# Antibody recognition of a replication initiation protein

The target is a replication initiation protein from Gammaproteobacteria.

Target sequence: MQPYLVHLNQRFTTYELKRIADLTSTHSIRLFELLQQFRSTGFYRVSVAEFRELLELGPSYERYSNLKLKVIDPAIAELREKSGLLVELKTEKKGRAINRLTFTFRDDDQMK

Starting Fv, with heavy (HC) and light (LC) chains each numbered sequentially: VH: EVQLVQSGAEVKKPGASVKVSCKASGYTITDYDMYWVRQAPGQGLEWIGEIDPEDGSTNFNEKFKSRATLTVDTSTSTAYLELSSLRSEDTAVYYCARDSKDSYWGQGTLVTVSS VL: DIQMTQSPSSLSASVGDRVTITCKASQNTDTATAWFQQKPGKAPKGLIRSMYSLQSGVPSRFSGSGSGTDFTLTISSLQPEDFATYYCQQLDNDSATFGQGTKVEIK

The two are predicted to dock like this:
């Protein structure tokens, strides 16, 4: 019996590879990979700064409103539509700035 | 409940400036970016630029960058577009819009530039 | 520099027809797109954002789809109130670009 390890960079099932293959946005693909590292809990919490680094955004989308409306929201929409991954986002502030992101997610059982 | 109400029509001569206001109600103006679009008679929509009301930072369509100024007065919940060095081809309806998941648009302001 | 081509520029259709309008961008949209409806003398009305997401109050006969640079608005069964001009939009880091528009007229 082969043990299965939960690693983003190692191995996906044929079904998981098909879910990625349909995605067209680089942000959607990267978000899918990040969330799948935590699929056993359905919960992923990350600072905005670290999230930007993991998506390799560089100087782009520095304002949170742009990050949400132009990166996060479109990625979540594609994941729901093409990968059957239902994602919700909650945010937390430090001072006036949004500082931390909390993703909760689950597979859409109706996609089977 | 969310409303964007714009100032009334303007008639200007070439070379003048115009300042269009956009008063927001039903939400806190600093929660969303505001952007501006214009539409010349019989033509399509043209994006002018956007402003983050919290810190005043802006992005512009390069076509307008040298002539357009965007500001927000948070105490009155009002955004402003000022366009200088007007030309006849600036004749258009100017719209403000909230940059959010559900879109909200002002009613439009006709600016007519004629000799 | 984003280039956007919306097609067709106009079409004639009957009530009940399936209507498809397409936009092609010069670069990957990353799903950051929108569709708007505009009737004469009125401000544009948002229909779809993030390629797929219907805005509040928009009838389910409207749908969005797409792949990378190409994205599409579909009206599954055209209604009398749907005769209007439609605009696509692509959002970028520092800008937005509208398509040229598609006028949908009564056949």
């Amino acid at each position: 019996m082969q043990p299965y390890l939960v690693h983003l960079n190692q191995r996906f099932t044929t079904y998981e590879l098909k879910r990625i293959a349909d995605l067209t946005s680089t942000h959607s693909i990267r978000l899918f990979e990040l969330l799948q590292q935590f699929r056993s809990t359905g919960f992923y919490r990350v600072s905005v700064a670290e999230f930007r680094e993991l998506l390799e955004l560089g100087p782009s989308y520095e304002r949170y409103s742009n990050l949400k409306l132009k990166v996060i929201d479109p990625a979540i929409a594609e994941l729901r539509e093409k990968s059957g991954l239902l994602v919700e986002l909650k945010t937390e502030k430090k001072g006036r700035a949004i500082n931390r992101l909390t993703f909760t997610f689950r597979d859409d059982d109706q996609m089977k | 409940e969310v409303q964007l109400v714009q100032s009334g029509a303007e008639v200007k001569k070439p070379g003048a400036s115009v300042k269009v206001s956009c008063k927001a109600s039903g939400y806190t103006i600093t929660d969303y970016d505001m952007y501006w679009v214009r539409q010349a008679p019989g033509q399509g929509l043209e994006w002018i630029g956007e402003i983050d009301p919290e810190d005043g930072s802006t992005n512009f369509n390069e076509k307008f960058k040298s002539r357009a100024t965007l500001t927000v007065d948070t105490s009155t919940s009002t955004a402003y577009l000022e366009l200088s060095s007007l030309r006849s081809e600036d004749t258009a309806v100017y719209y403000c819009a909230r940059d959010s998941k559900d879109s909200y648009w002002g009613q439009g302001t006709l600016v007519t530039v004629s000799s | 520099d984003i280039q956007m081509t919306q097609s067709p520029s106009s079409l004639s259709a009957s009530v009940g027809d399936r209507v498809t309008i397409t936009c092609k961008a010069s670069q990957n949209t990353d799903t950051a797109t929108a569709w708007f409806q505009q009737k004469p003398g009125k401000a544009p009305k948002g229909l779809i954002r993030s390629m797929y997401s219907l805005q509040s109050g928009v009838p389910s006969r409207f749908s969005g789809s797409g792949s990378g640079t190409d994205f599409t608005l579909t009206i599954s069964s055209l209604q009398p109130e749907d005769f209007a001009t439609y605009y696509c939009q692509q959002l970028d880091n520092d800008s937005a670009t509208f398509g040229q528009g598609t006028k949908v007229e009564i056949k």

All structures and outcomes here come from prediction, and no affinity has been measured.

## LC Y52H/N93V

The complex with the LC Y52H/N93V variant is likely far looser than with the starting design, the first running best. LC Tyr52, in CDR-L2, lies against the target's helical Ala77, Glu78 and Glu81 and hydrogen-bonds to Lys82. LC Asn93, in CDR-L3, touches Ser60 and Tyr61 and hydrogen-bonds to the Tyr61 backbone. Histidine is smaller than tyrosine and valine lacks an amide, but the variant has no reliable placement, and neither mutation can be blamed alone.

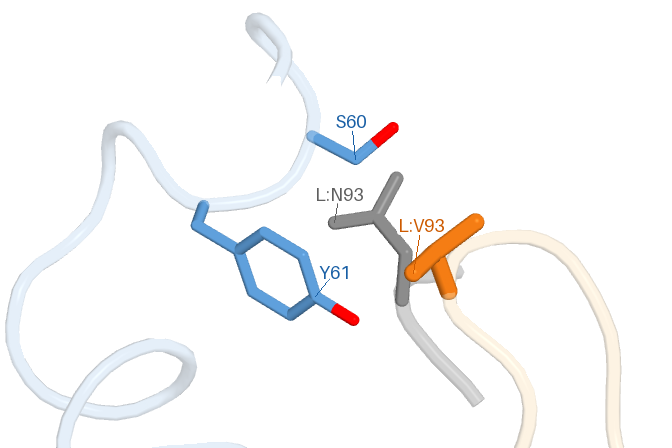
LC N93V beside target Ser60 and Tyr61, with the old side chain gray, the new one orange and target residues blue. These views use one predicted model apiece and draw its polar contacts as dashes; some don't hold up in repeat predictions, and the text doesn't count them.

## LC N93D

According to the structural model, LC N93D greatly decreases binding. Aspartate preserves the shape of asparagine but cannot donate a side-chain hydrogen bond to the target's Tyr61 backbone. That may be the cost, although the binding mode is too uncertain to confirm it.

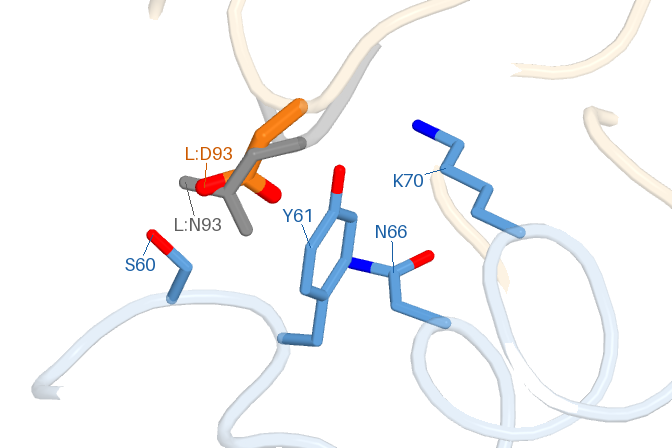
LC N93D with target Ser60, Tyr61, Asn66 and Lys70.

## LC L91I

In this model, LC L91I appears to leave the binder much worse at binding. LC Leu91, in CDR-L3, rests against target Lys70. Isoleucine branches closer to the backbone and may fit poorly here, but no dependable complex emerges to test the idea.

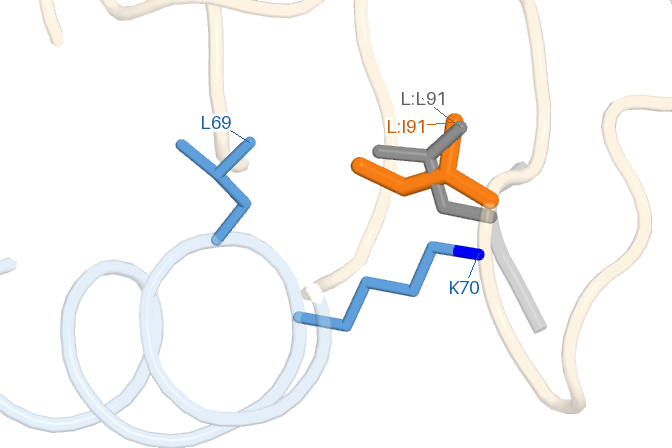
LC L91I overlaid on the earlier design's pose, with target Leu69 and Lys70.

## HC E50Y with LC T31V

The expected effect of HC E50Y/LC T31V on affinity is strongly detrimental. HC Glu50, in CDR-H2, forms a salt bridge with target Lys70, while LC Thr31, in CDR-L1, touches Pro74 and hydrogen-bonds to Glu78. The mutations remove a charge and a hydroxyl, respectively. Either could matter, and the variant's position on the target is unresolved.

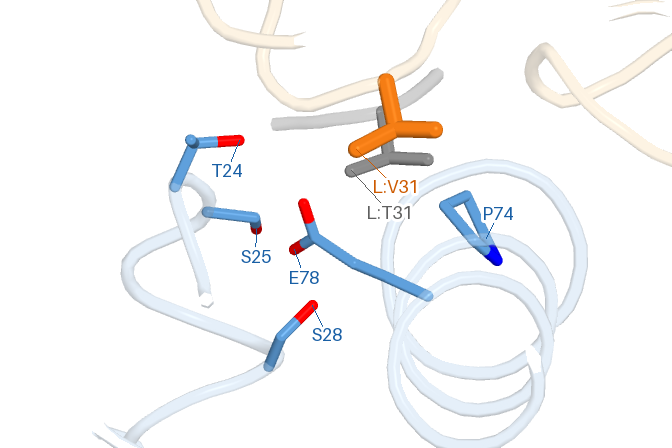
LC T31V near target Pro74 and Glu78.

## HC E54S/S57A

With HC E54S/S57A, the complex is likely much looser than with the running best. In CDR-H2, Glu54 pairs with target Arg96, and Ser57 grazes Arg63. Neither replacement keeps a stable contact. The lost salt bridge is the more plausible cause, though the mutations are not tested separately.

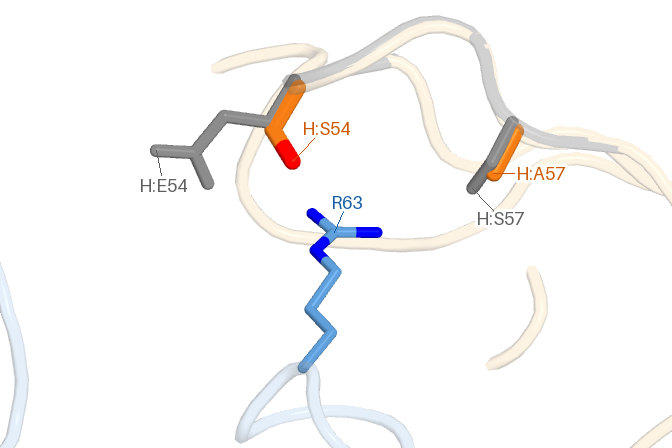
HC E54S/S57A near target Arg63, with the old binder overlaid on the new pose.

## LC D30Q

The structural model indicates that LC D30Q increases binding. LC Asp30, in CDR-L1, sits where a target loop enters a helix, touching Ser25 and His27 and hydrogen-bonding to Ser25 and the Thr26 backbone. Glutamine retains all of this and also bonds to the Thr26 side chain. Its longer reach and its amide, both donor and acceptor, probably suit these polar groups. This variant becomes the running best.

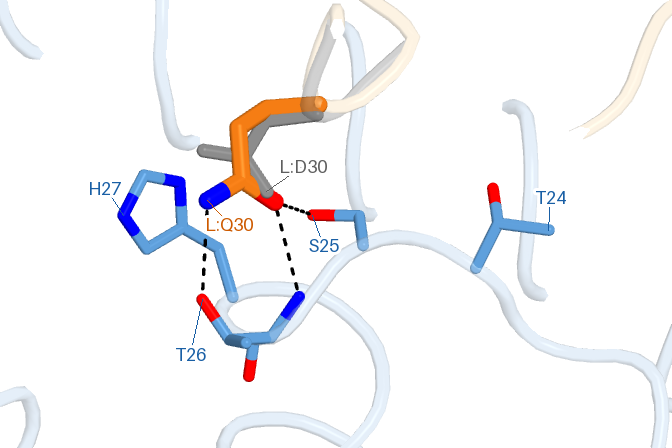
LC D30Q with target Thr24, Ser25, Thr26 and His27.

## LC Y52T

In this model, LC Y52T appears to make the binder far poorer at binding. Threonine touches only target Glu81, giving up tyrosine's contacts with Ala77, Glu78 and Lys82. Elsewhere, HC Asp99 loses touch with target Leu69. A short side chain seems unable to cover the helix as the ring does.

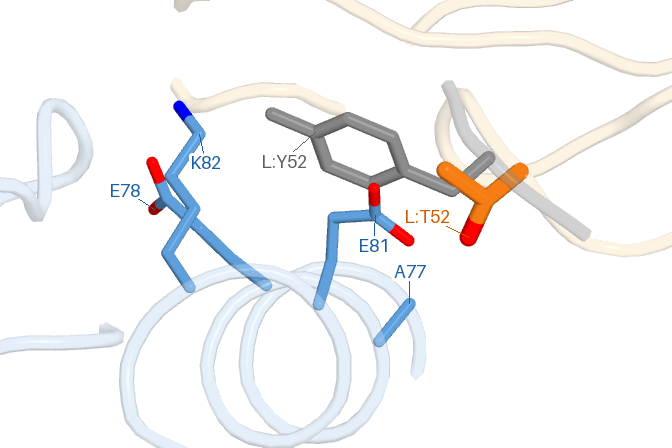
LC Y52T with target Ala77, Glu78, Glu81 and Lys82.

## HC E50D with LC A32V

For HC E50D/LC A32V, the predicted effect on affinity is severely detrimental. In the running best, HC Glu50 forms salt bridges with target Arg63 and Lys70, and LC Ala32 sits against Lys70 and Pro74. Aspartate may fall short, or valine may crowd the helix. Without a trustworthy model of the complex, these explanations cannot be separated.

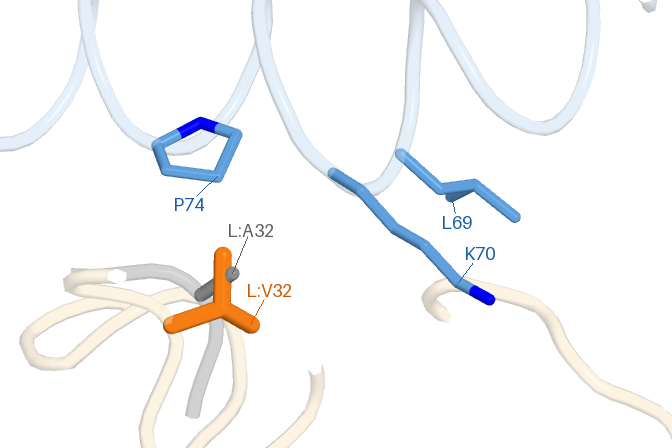
LC A32V with target Leu69, Lys70 and Pro74.

## HC D99Y with LC Q30G

The variant bearing HC D99Y/LC Q30G likely forms a far looser complex than the running best. In CDR-H3, Tyr99 touches target Leu69 just as aspartate does. LC Gly30, however, merely brushes Thr24 and Ser25, and LC Asn93 loses its hold on target Ser60, Tyr61 and Lys70. The vanished hydrogen bonds suggest a cause, but the tyrosine may also contribute.

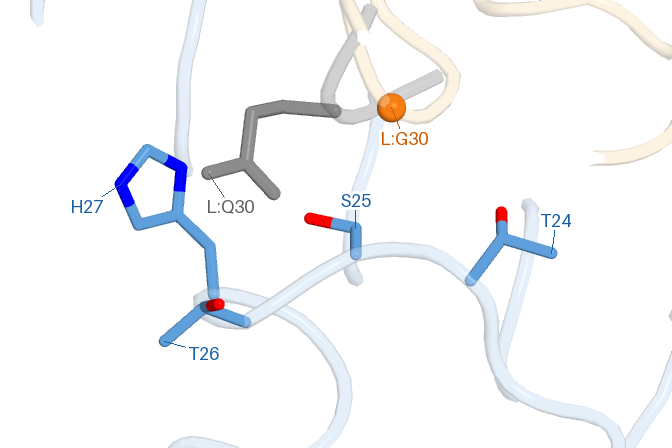
LC Q30G beside target Thr24, Ser25, Thr26 and His27.

## LC Q30D/S53T

According to the structural model, LC Q30D/S53T decreases binding. Restoring aspartate forfeits the bond to the target's Thr26 side chain. In CDR-L2, Ser53 hydrogen-bonds to target Arg80, whereas threonine only skims Ala77. LC Thr31 gains packing against Pro74, evidently without compensating. The result agrees with the earlier preference for glutamine, leaving the role of S53T uncertain.

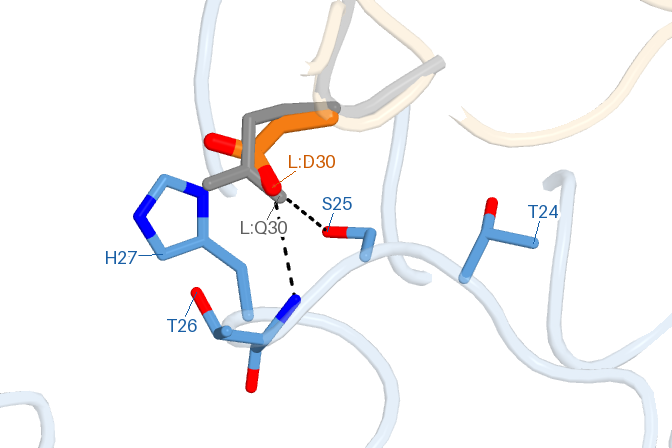
LC Q30D with target Thr24, Ser25, Thr26 and His27.

## LC Y52E/D92E

In this model, LC Y52E/D92E appears to leave the binder much less able to bind. Glutamate at 52 replaces the ring with a negative charge near target Glu78 and Glu81, inviting repulsion. LC Asp92 bonds to target Lys70 through its backbone, which glutamate could in principle preserve. The variant finds no convincing placement, so this reading is tentative.

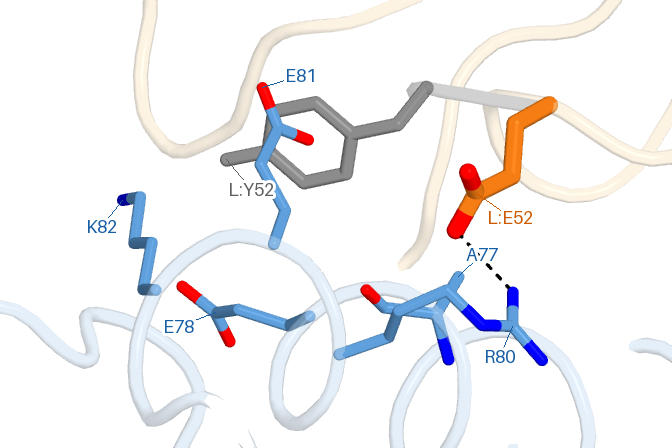
LC Y52E with target Ala77, Glu78, Arg80, Glu81 and Lys82.

## LC T31M/A96Y

The expected effect of LC T31M/A96Y on affinity is beneficial. Met31 keeps threonine's packing against target Glu78 but loses its hydrogen bond to the Pro74 backbone. In CDR-L3, Ala96 makes no lasting contact, whereas Tyr96 both lies against target Lys70 and hydrogen-bonds to it. Tyrosine suits lysine, offering a ring for the aliphatic stem and a hydroxyl for the amine.

The HC contacts also rearrange. Asp99 leaves target Leu69 and takes over the Lys70 salt bridge from Glu50, Glu54 pairs with target Arg63, and Asp33 shifts its hydrogen bond from Ser65 to Asn66. Tyr96 is a plausible source of the gain, but it is never tested alone. Both mutations join D30Q in the running best.

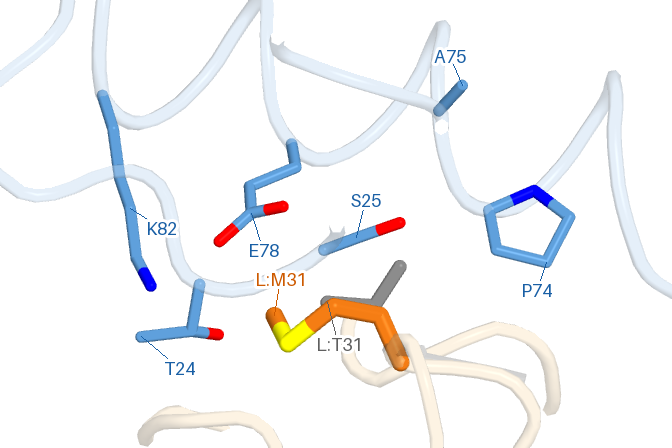
LC T31M near target Pro74, Glu78 and Lys82.

## HC Y32F

With HC Y32F, the complex is likely about as tight as with the running best. In CDR-H1, Tyr32 has only glancing contact with target Arg63, Ser65 and Leu69, while phenylalanine settles against Ser65. The hydroxyl seems dispensable, and the mutation is not kept.

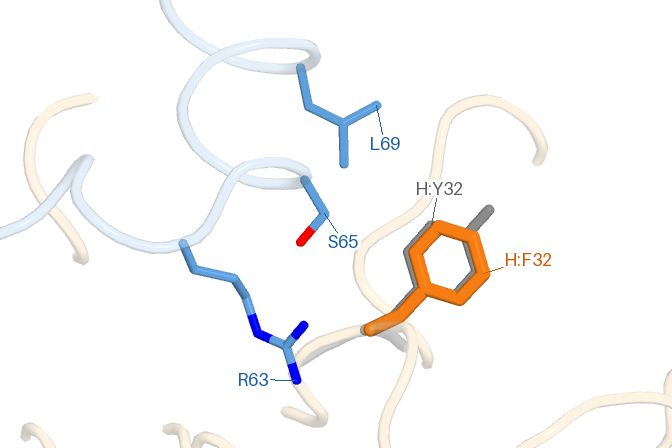
HC Y32F with target Arg63, Ser65 and Leu69.

## HC T30I

According to the structural model, HC T30I leaves binding essentially unaffected. This CDR-H1 position hydrogen-bonds to target Arg63 through its backbone with either side chain, which probably explains the tolerance. Threonine stays.

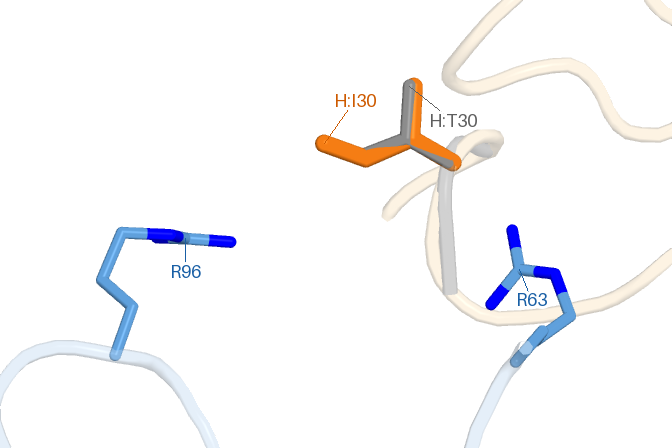
HC T30I with target Arg63 and Arg96.

## LC M31F/Y52L

In this model, LC M31F/Y52L appears to leave the binder far worse at binding. Phe31 touches target Pro74 as well as Glu78, and Leu52 keeps tyrosine's contacts with Ala77 and Glu81. These contacts do not explain the decline. Every variant lacking Tyr52 fares poorly, but Phe31 could share the blame here.

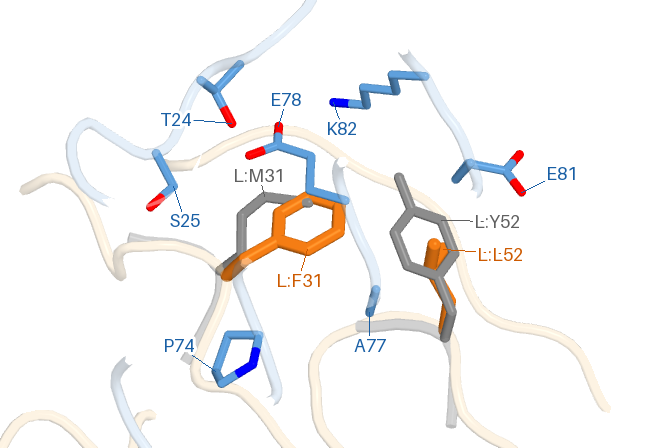
LC M31F/Y52L near target Pro74, Ala77, Glu78, Glu81 and Lys82.

## What the predictions favor

The best design carries LC D30Q/T31M/A96Y. It has a confidently modelled interface and is predicted to bind far better than the starting design.

Final sequence: VH: EVQLVQSGAEVKKPGASVKVSCKASGYTITDYDMYWVRQAPGQGLEWIGEIDPEDGSTNFNEKFKSRATLTVDTSTSTAYLELSSLRSEDTAVYYCARDSKDSYWGQGTLVTVSS VL: DIQMTQSPSSLSASVGDRVTITCKASQNTQMATAWFQQKPGKAPKGLIRSMYSLQSGVPSRFSGSGSGTDFTLTISSLQPEDFATYYCQQLDNDSYTFGQGTKVEIK

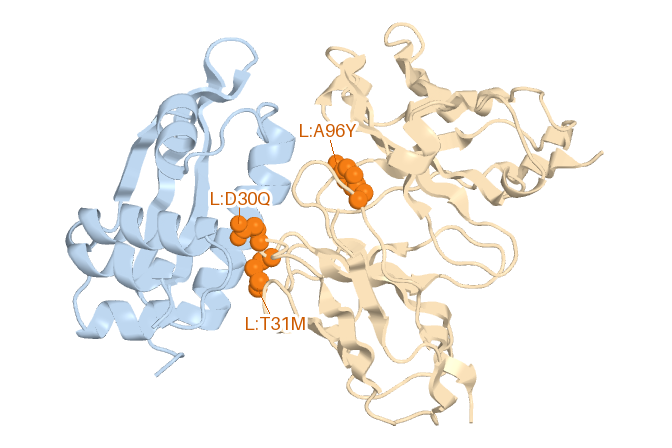
The final complex, with the target pale blue, the binder pale orange and the side chains that differ from the start as orange spheres.

The predictions favor acidic HC residues around the target's basic side chains: Asp33, Asp52 and Glu54 at Arg63, and Asp99 at Lys70. On the LC, they favor a long, neutral amide at position 30 for target Ser25 and Thr26, and tyrosine at 52 across Ala77 and Glu81. Tyr96 against target Lys70 and Met31 against Glu78 are supported as a pair.

HC positions 30 and 32 tolerate the substitutions tried. The mutations to avoid, each predicted to be costly on its own, are shortening LC Tyr52 to threonine, rebranching LC Leu91 to isoleucine and turning LC Asn93 into aspartate. On evidence from paired mutations only, HC Glu50 and Glu54 and the small LC Ala32 are also best retained.